# Designing a minibinder against a Gelidium glutaredoxin

The starting design is a 91-residue helical minibinder that lies across a glutaredoxin from the red alga Gelidium. All structures and outcomes here come from computer prediction, with nothing measured at the bench.

Target sequence: MNIDNIINNYAIVIFIKGEASNPKCIYSVKVIDILNELNVPYKAINILCSPGMKEELKTYSNWPTIPQIYIDGEFIGGVDIITEMYYKKELQEILEVLLNS

Starting design: QSYAARYREERAAAGLPPEEDDDGPINTPNDLAKQLGPLEADPYLRRAVATYLINKYPDDPELQRILHEVKETGSFELIAEAVQYIVRLAQ

The two are predicted to dock like this:
């Protein structure tokens, strides 16, 4: 898997357990719901499809958990950070600027 | 400074571990039942999981009624009832 290529081809990329339509972990469910509530397009990548993808992502981002969220090619955080940004309206502001510019 | 770096600094200042465990399977009814603790603690999570379950069980009218009410209210009691109902269906 080429992480750099994926995260630079889409404005929002999430690495989750399962598919966006059928997530396999509760924290992936939460991130998907936040993005769906914001009605923003995103590319979801199921890390369970390739052996070692979880470890590659952990090394790439220096972040130990899944899900991982990338915006405009940059690692933003996991479920806790995205949740905090959502409650503080920071996520909405970032995405509005990104998607309207 | 990145959001991840700021988050880690804030958690360290509060004496907290750097990030939460990413374990939280929901694939089976028994796995879902194990998530009642996180569901009790997080009202947004209750609404998010209700949406997930609404899509997963489209053909059960009673479950649909309960889950739509969870989506509207965030009720822990109702989502716990829904989860236990799902577990009973699997038995």
């Amino acid at each position: 898997m080429n992480i750099d290529n994926i995260i630079n081809n889409y404005a929002i990329v999430i690495f989750i357990k399962g598919e966006a339509s059928n997530p396999k972990c509760i924290y992936s469910v939460k991130v998907i719901d936040i993005l769906n509530e914001l009605n923003v397009p995103y590319k979801a990548i199921n890390i369970l499809c390739s052996p070692g993808m979880k470890e590659e992502l952990k090394t790439y981002s220096n972040w130990p958990t899944i899900p991982q969220i990338y915006i405009d090619g940059e690692f933003i955080g996991g479920v806790d950070i995205i949740t905090e940004m959502y409650y503080k309206k920071e996520l909405q502001e970032i995405l509005e600027v990104l998607l309207n510019s | 400074q990145s959001y991840a770096a700021r988050y880690r600094e804030e958690r360290a200042a509060a004496g907290l571990p750097p990030e939460e465990d990413d374990d939280g399977p929901i694939n089976t009814p028994n796995d879902l039942a194990k998530q009642l603790g996180p569901l009790e603690a997080d009202p947004y999570l209750r609404r998010a999981v209700a949406t997930y379950l609404i899509n997963k069980y489209p053909d059960d009218p009673e479950l649909q009624r309960i889950l739509h009410e969870v989506k509207e209210t965030g009720s822990f009691e109702l989502i716990a009832e829904a989860v236990q109902y799902i577990v009973r269906l699997a038995q």

The binder's first helix rests on the target's Trp63, Ile76, Ile81 and Met85. A long, acidic loop follows, running past the target's Thr65 and Lys24. The second and third helices gather around the target's Ile26, with the third also reaching Val29, Lys30 and Asp33.

Each variant is compared with the parent sequence, the best design up to that point. Mutations always refer to the binder.

## Variant 1

What does Y3R/Y7D/D23S/D42N do to the starting design?

Result: It underperforms badly in silico, and no reliable binding pose emerges. In the parent, Tyr3 covers the target's Ile76, Met85 and Ile94, while Tyr7 lies against its Trp63, Asp80 and Ile81. Charges probably suit this largely nonpolar surface poorly. D42N also removes the charge that pairs with the target's Lys30.

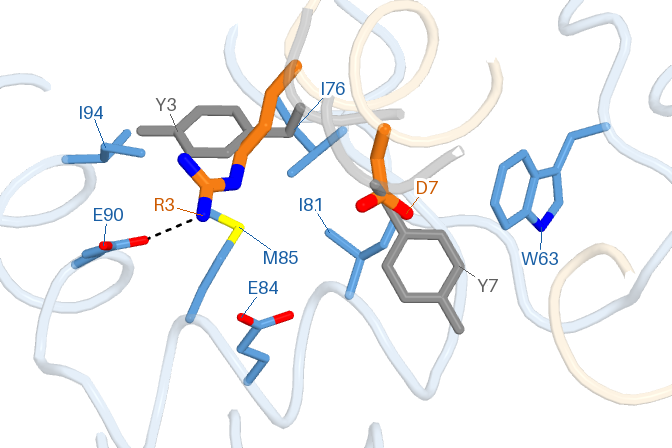
Y3R and Y7D near the target's Trp63, Ile76, Ile81 and Met85, with old side chains gray, new ones orange and target residues blue. Only one of the repeated predictions is pictured each time, with dashes for its possible hydrogen bonds; the discussion ignores those that don't recur across predictions.

## Variant 2

How does D22H/G24V/V49W/Y52M fare?

Result: The variant is expected to be a much weaker binder, and its placement is uncertain. The parent's Asp22 forms a salt bridge with the target's Lys54, which histidine is unlikely to preserve. Tryptophan may crowd the spot where the binder's Val49 meets the target's Ile26, and Y52M removes a ring from the target's Pro23 and Val29.

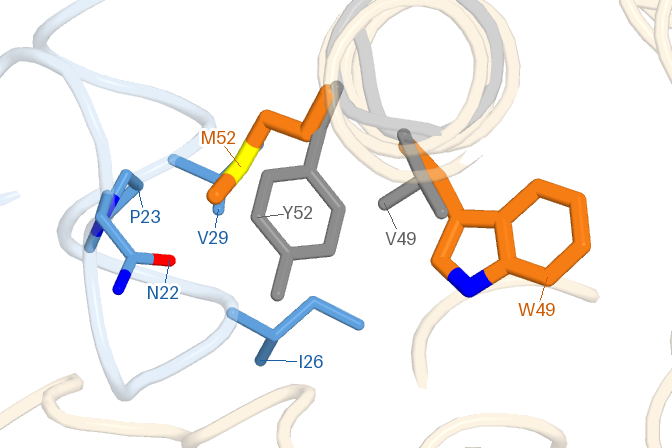
Y52M and V49W, overlaid on the parent's pose, near the target's Pro23, Ile26 and Val29.

## Variant 3

What follows from E19F/V49A?

Result: In silico, the pair falls far behind the parent. Phe19 keeps the old glutamate's contacts with the target's Trp63 and Pro64 and adds Thr65, while Ala49 still touches the target's Ile26. Elsewhere, the binder's Gly24 loses its backbone hydrogen bond, and its Ile26 stops packing against the target's Lys24 and Cys25. A loosened loop may be the cost.

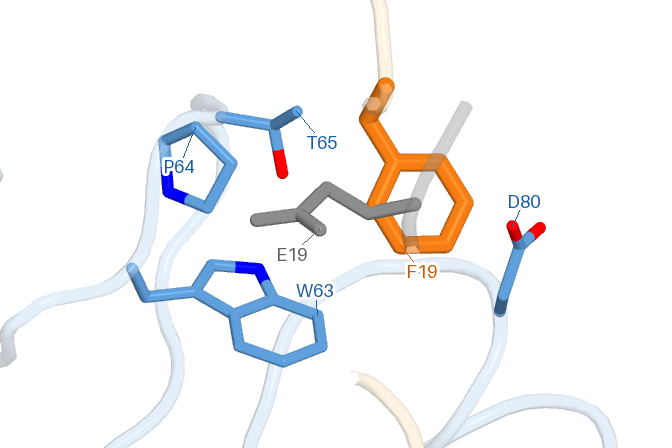
E19F beside the target's Trp63, Pro64, Thr65 and Asp80.

## Variant 4

How does R8K/E20D/N27D/L45K compare with the parent?

Result: Much weaker binding is expected, and the complex cannot be modelled with confidence. The parent's Arg8 hydrogen-bonds to the backbone of the target's Asn62 and lies on Trp63, roles lysine may fill less well. E20D keeps a negative charge near the target's Asp80. L45K puts a positive one where leucine packs against the target's Ile26 and Lys30.

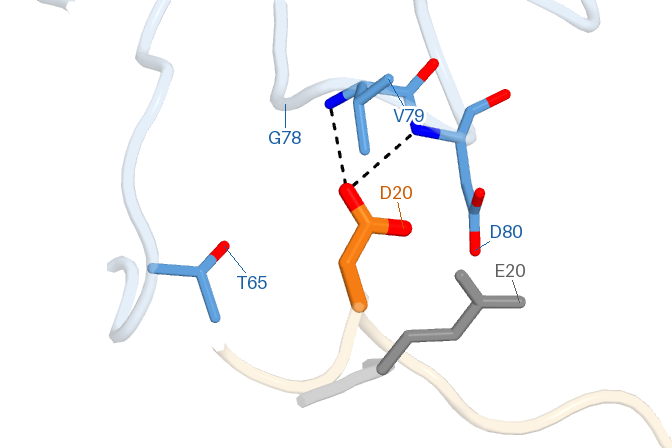
E20D near the target's Gly78, Val79 and Asp80.

## Variant 5

What is the effect of E10R/D22E/L39K/A48E?

Result: This variant underperforms by a wide margin in silico and finds no dependable pose. E10R should relieve repulsion from the target's Glu84, but A48E brings an acid up to its Asp33. L39K puts a charge beside the target's hydrophobic Ile26, and D22E lengthens a side chain that already reaches its Lys54.

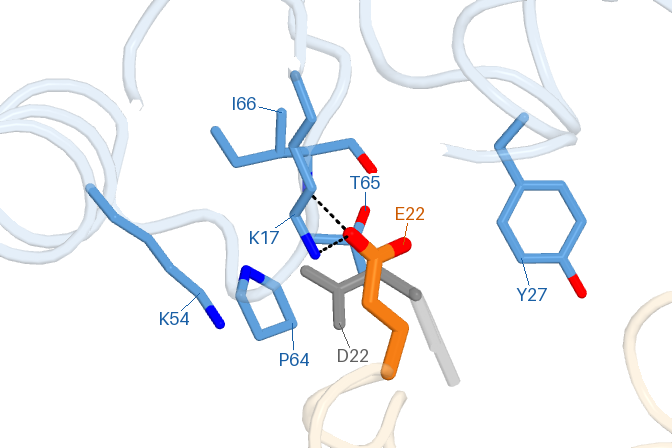
D22E near the target's Lys17, Lys54, Thr65 and Ile66.

## Variant 6

What happens with Y7M/E20P/G24H/Y52W?

Result: The variant is expected to be a stronger binder and becomes the parent sequence. Glu20 carried a negative charge close to the target's Asp80, whereas Pro20 packs against Tyr27, Val79 and Asp80 without one. The binder's Arg11 now forms a salt bridge with that aspartate, and its Glu19 reaches the target's Gly78.

Trp52 keeps tyrosine's contacts with the target's Pro23 and Val29. Met7 retains only the target's Ile81, and His24 makes no lasting contact. Relieved repulsion and a stiffer loop are plausible explanations, but no mutation can be credited alone.

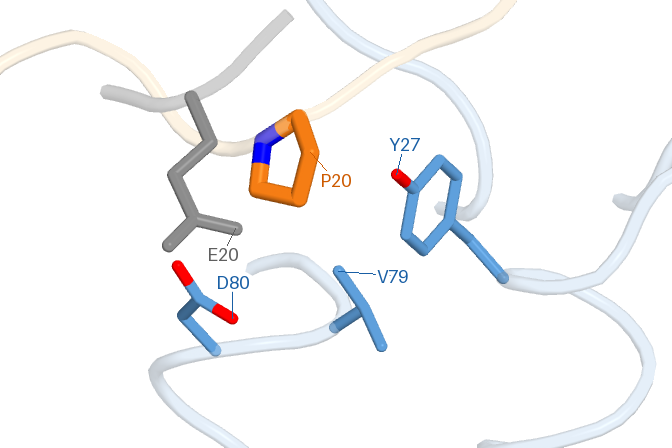
E20P beside the target's Tyr27, Val79 and Asp80.

## Variant 7

How does the new parent respond to I26Y/W52M?

Result: It underperforms heavily in silico, leaving no trustworthy pose. The binder's Ile26 packs against the target's Lys24 and Cys25 and shares a backbone hydrogen bond with Lys24. A bulkier tyrosine might disturb that fit, while methionine gives up the broad ring covering the target's Pro23 and Val29.

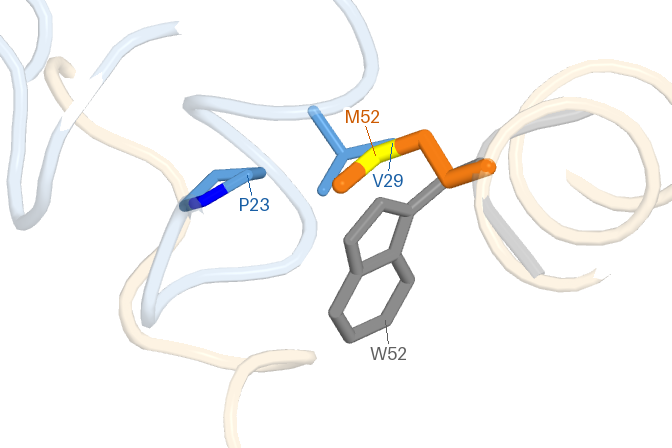
W52M, overlaid on the parent's pose, near the target's Pro23 and Val29.

## Variant 8

Where does Y3R/A5E/W52F/H68R leave the design?

Result: The prediction is for a far weaker binder. Tyr3 packed against the target's Met85, but Arg3 only grazes that region. The binder's Asp21 also loses its salt bridge to the target's Lys17 and its hydrogen bond to the Ile66 backbone. These losses may outweigh a new hydrogen bond from Glu5 to the target's Asn62. Phe52 still covers the target's Pro23 and Val29, and position 68 stays off the interface.

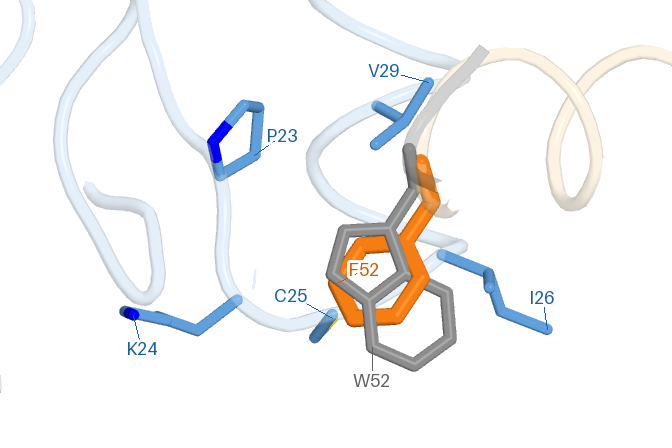
W52F near the target's Pro23, Lys24 and Val29, with the parent overlaid on the variant's pose.

## Variant 9

What comes of P18V/P20K/P25L/I26R?

Result: The variant trails far behind in silico. Arg26 makes no stable contact, and Leu25 takes over the binder's hold on the target's Lys24 and Cys25. Lys20 gains a salt bridge with the target's Asp80 but loses Val79, while Val18 reaches its Pro64. The contacts do not readily explain so large a drop, though removing three prolines may leave the loop too flexible.

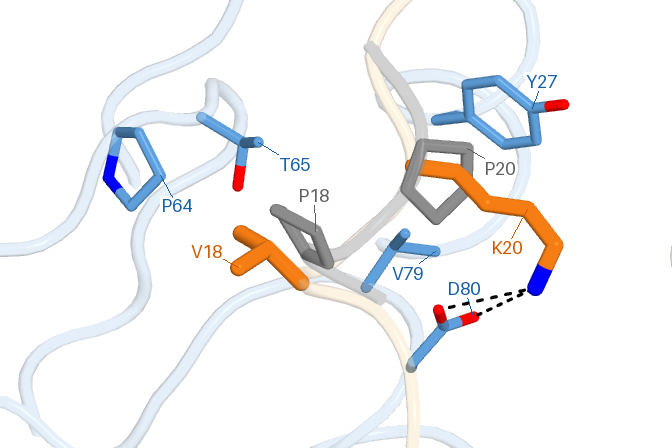
P20K and P18V near the target's Tyr27, Pro64, Val79 and Asp80.

## Variant 10

How does S2K/E19K/D21Q/D22E perform?

Result: It is expected to be a weaker binder. The parent's Glu19 hydrogen-bonds to the target's backbone from Gly78 to Ile81, at the start of a helix, where exposed amides typically welcome a carboxylate. Lys19 loses these bonds. Gln21 trades aspartate's salt bridges with the target's Lys17 and Lys54 for hydrogen bonds to Tyr27 and Asp80, apparently a poor exchange. Lys2 and Glu22 merely brush the target.

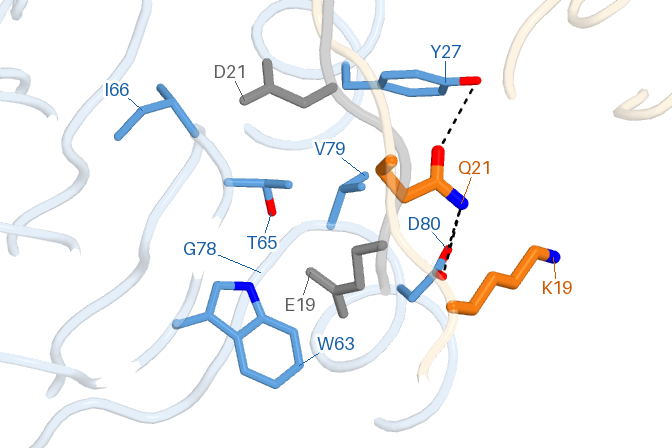
D21Q and E19K near the target's Tyr27, Thr65, Gly78 and Asp80.

## Variant 11

What does E19L/D21W do?

Result: Binding is expected to be far weaker, with no clear pose. Both mutations replace loop acids with hydrophobic groups. Leucine's side chain cannot accept hydrogen bonds from the target's backbone, and tryptophan cannot form salt bridges with its Lys17 and Lys54, so the loop probably loses its polar anchors.

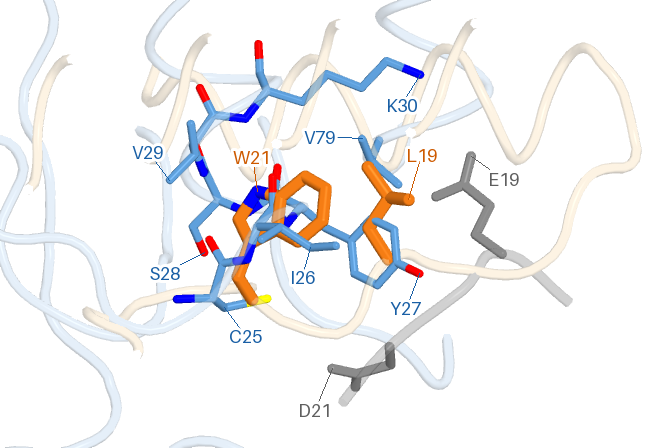
E19L and D21W, overlaid on the parent's pose, with the target's Cys25, Ile26, Tyr27 and Val79.

## Variant 12

What is the outcome of N27G/D42W?

Result: The pair underperforms severely in silico, and its position on the target is unresolved. The binder's Asn27 only skims the target's Lys24, though glycine could loosen the loop. The more direct loss is the salt bridge between the binder's Asp42 and the target's Lys30.

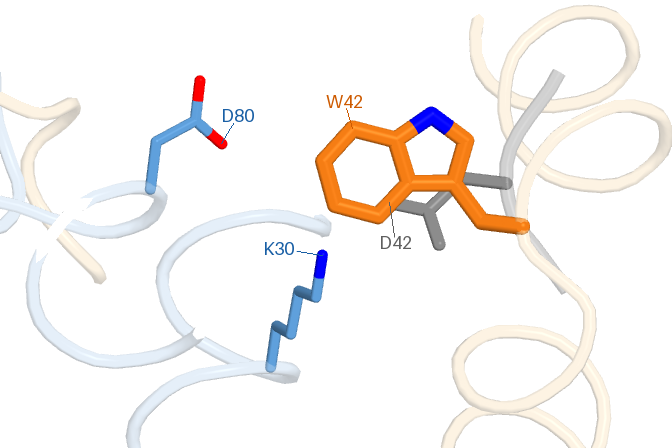
D42W, overlaid on the parent's pose, with the target's Lys30 and Asp80.

## Variant 13

How does Y3I/P25L/A48E/W52M measure up?

Result: A much weaker binder is expected, and no convincing complex forms. Aromatic rings are removed from the target's Met85 and from its Pro23 and Val29, along with the proline touching its Leu48. Glutamate again replaces a small alanine beside the target's Asp33. Any of these could contribute.

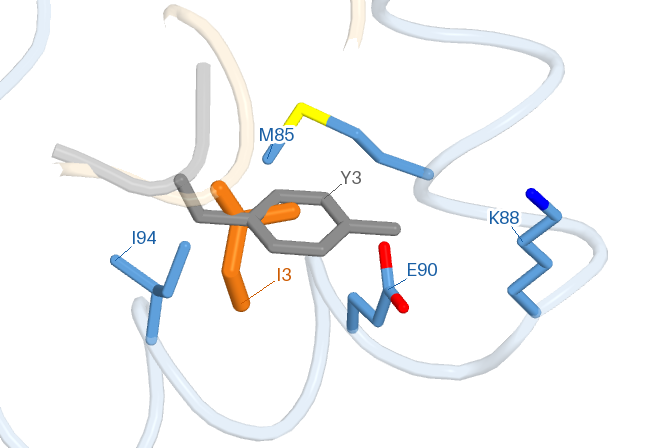
Y3I near the target's Met85, Lys88, Glu90 and Ile94.

## Variant 14

What happens with A5Q/E10R?

Result: This variant outperforms the parent in silico and takes its place. Ala5 had no lasting contact, whereas Gln5 hydrogen-bonds to the backbone of the target's Ser61 and Asn62 and packs against Trp63. The binder's Ala4 gains a backbone hydrogen bond with the target's Phe75, suggesting a better-seated first helix.

Arg10 replaces a glutamate that had no steady partner in the parent, and it sits near the target's like-charged Lys88. The contacts thus point toward Gln5, although it is never tested alone.

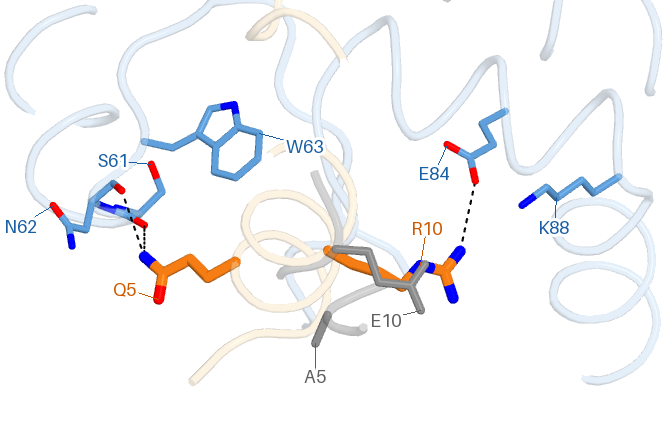
A5Q and E10R near the target's Ser61, Asn62, Trp63 and Lys88, with the parent overlaid on the variant's pose.

## Variant 15

What does R11N/L45S do to this parent?

Result: It is expected to bind much more weakly. Asn11, short and neutral, loses arginine's salt bridges with the target's Asp80 and Glu84. Ser45 hydrogen-bonds to the target's Lys30 but gives up leucine's packing on its Ile26. The binder's Ala4 and Gln5 also lose hydrogen bonds, hinting that the first helix loosens.

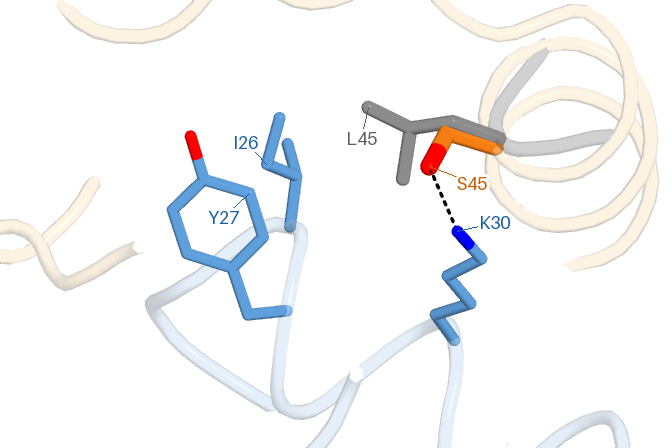
L45S beside the target's Ile26, Tyr27 and Lys30.

## Variant 16

How does R11M/E19D/D42N/Y44G fare?

Result: The variant underperforms greatly in silico, and the binder shifts on the target. Met11 and Asn42 lose their predecessors' salt bridges, and Gly44 has no ring to lay against the target's Tyr87. Asp19 keeps glutamate's charge but none of its steady contacts. Reach may therefore matter, although the shift clouds that reading.

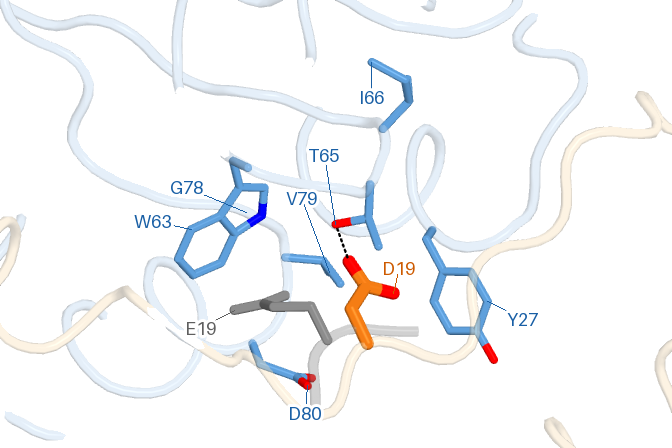
E19D near the target's Trp63, Gly78, Val79 and Asp80.

## Variant 17

What follows from Y3W/E19N/P20H/Q35V?

Result: Far weaker binding is expected, with an altered pose. Trp3 spreads over the target's Ile71, Glu74, Ile76 and Ile94 but leaves Met85. Asn19 loses the hydrogen bonds to the target's backbone, and His20 abandons its Tyr27, Val79 and Asp80 for Thr65. Val35 still touches the target's Ile26. Extra packing by the helix apparently cannot compensate for a displaced loop.

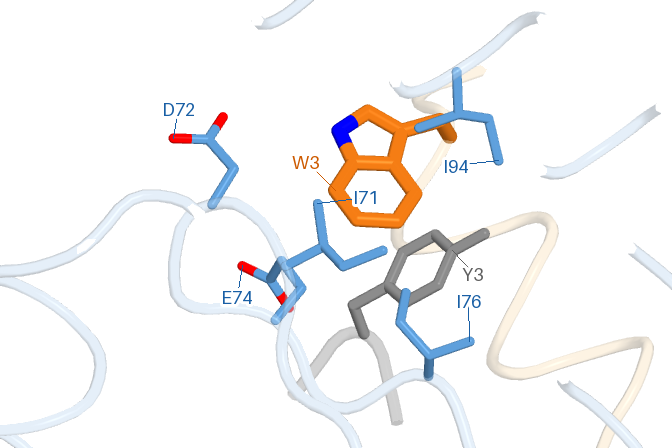
Y3W near the target's Ile71, Glu74, Ile76 and Ile94, with the parent overlaid on the variant's pose.

## Variant 18

What is the effect of Y3F/Y44H/L45D/V49N?

Result: In silico it underperforms sharply, without a credible pose. Y3F and Y44H both keep a ring. The harsher changes are L45D and V49N, which put polar groups where hydrophobic side chains cover the target's Ile26, probably a costly mismatch.

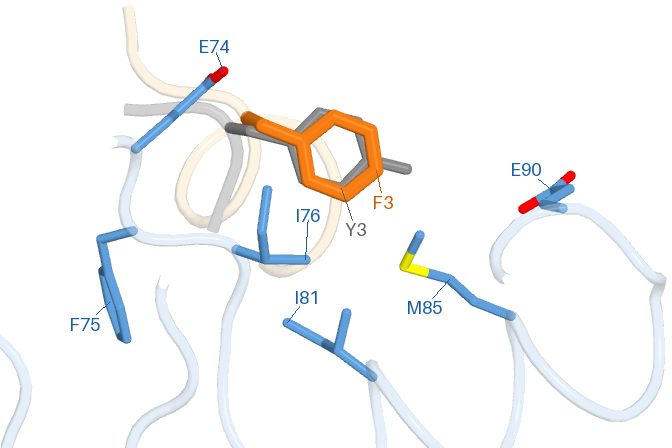
Y3F near the target's Ile76, Ile81 and Met85.

## The final design

The best design is variant 14, carrying A5Q/Y7M/E10R/E20P/G24H/Y52W. It is expected to be a much stronger binder than the starting design, and its interface is modelled with confidence.

Final sequence: QSYAQRMRERRAAAGLPPEPDDDHPINTPNDLAKQLGPLEADPYLRRAVATWLINKYPDDPELQRILHEVKETGSFELIAEAVQYIVRLAQ

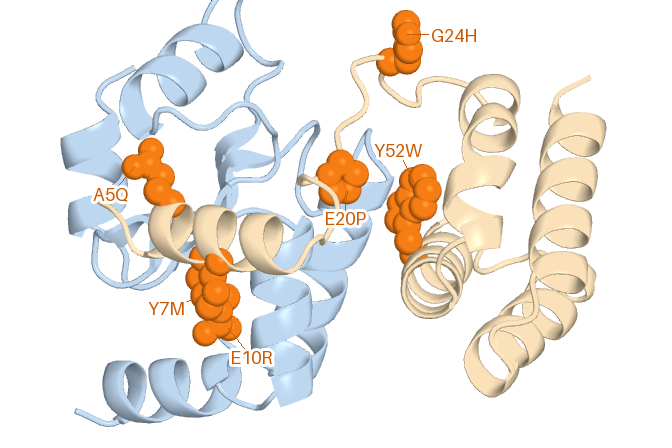
The final complex, with the target pale blue, the binder pale orange and side chains that differ from the start as orange spheres.

## What this target wants

Every variant combines mutations, so preferences at single positions remain inferences.

On the binder's first helix, the predictions favor Tyr3 and Met7 against the target's Ile76, Met85 and Ile81. They also favor long hydrogen-bond donors, Gln5 and Arg8, beside the target's Asn62 and Trp63, and a positive Arg11 facing its Asp80 and Glu84.

In the binder's loop, they favor Glu19 reaching the target's backbone at Val79 to Ile81, followed by an uncharged Pro20. Aspartates at 21 and 23 meet the target's Lys17, the latter also Lys54, and isoleucine at 26 fits against its Lys24 and Cys25.

Farther along the binder, they favor hydrophobic Leu45 and Val49 around the target's Ile26, Asp42 opposite its Lys30, and a large aromatic at 52 over its Pro23 and Val29.

The predictions disfavor replacing Glu19, removing the salt bridges at 11, 21 or 42, stripping the loop's prolines, placing an acid beside the target's Asp33, and putting charges on its hydrophobic patches.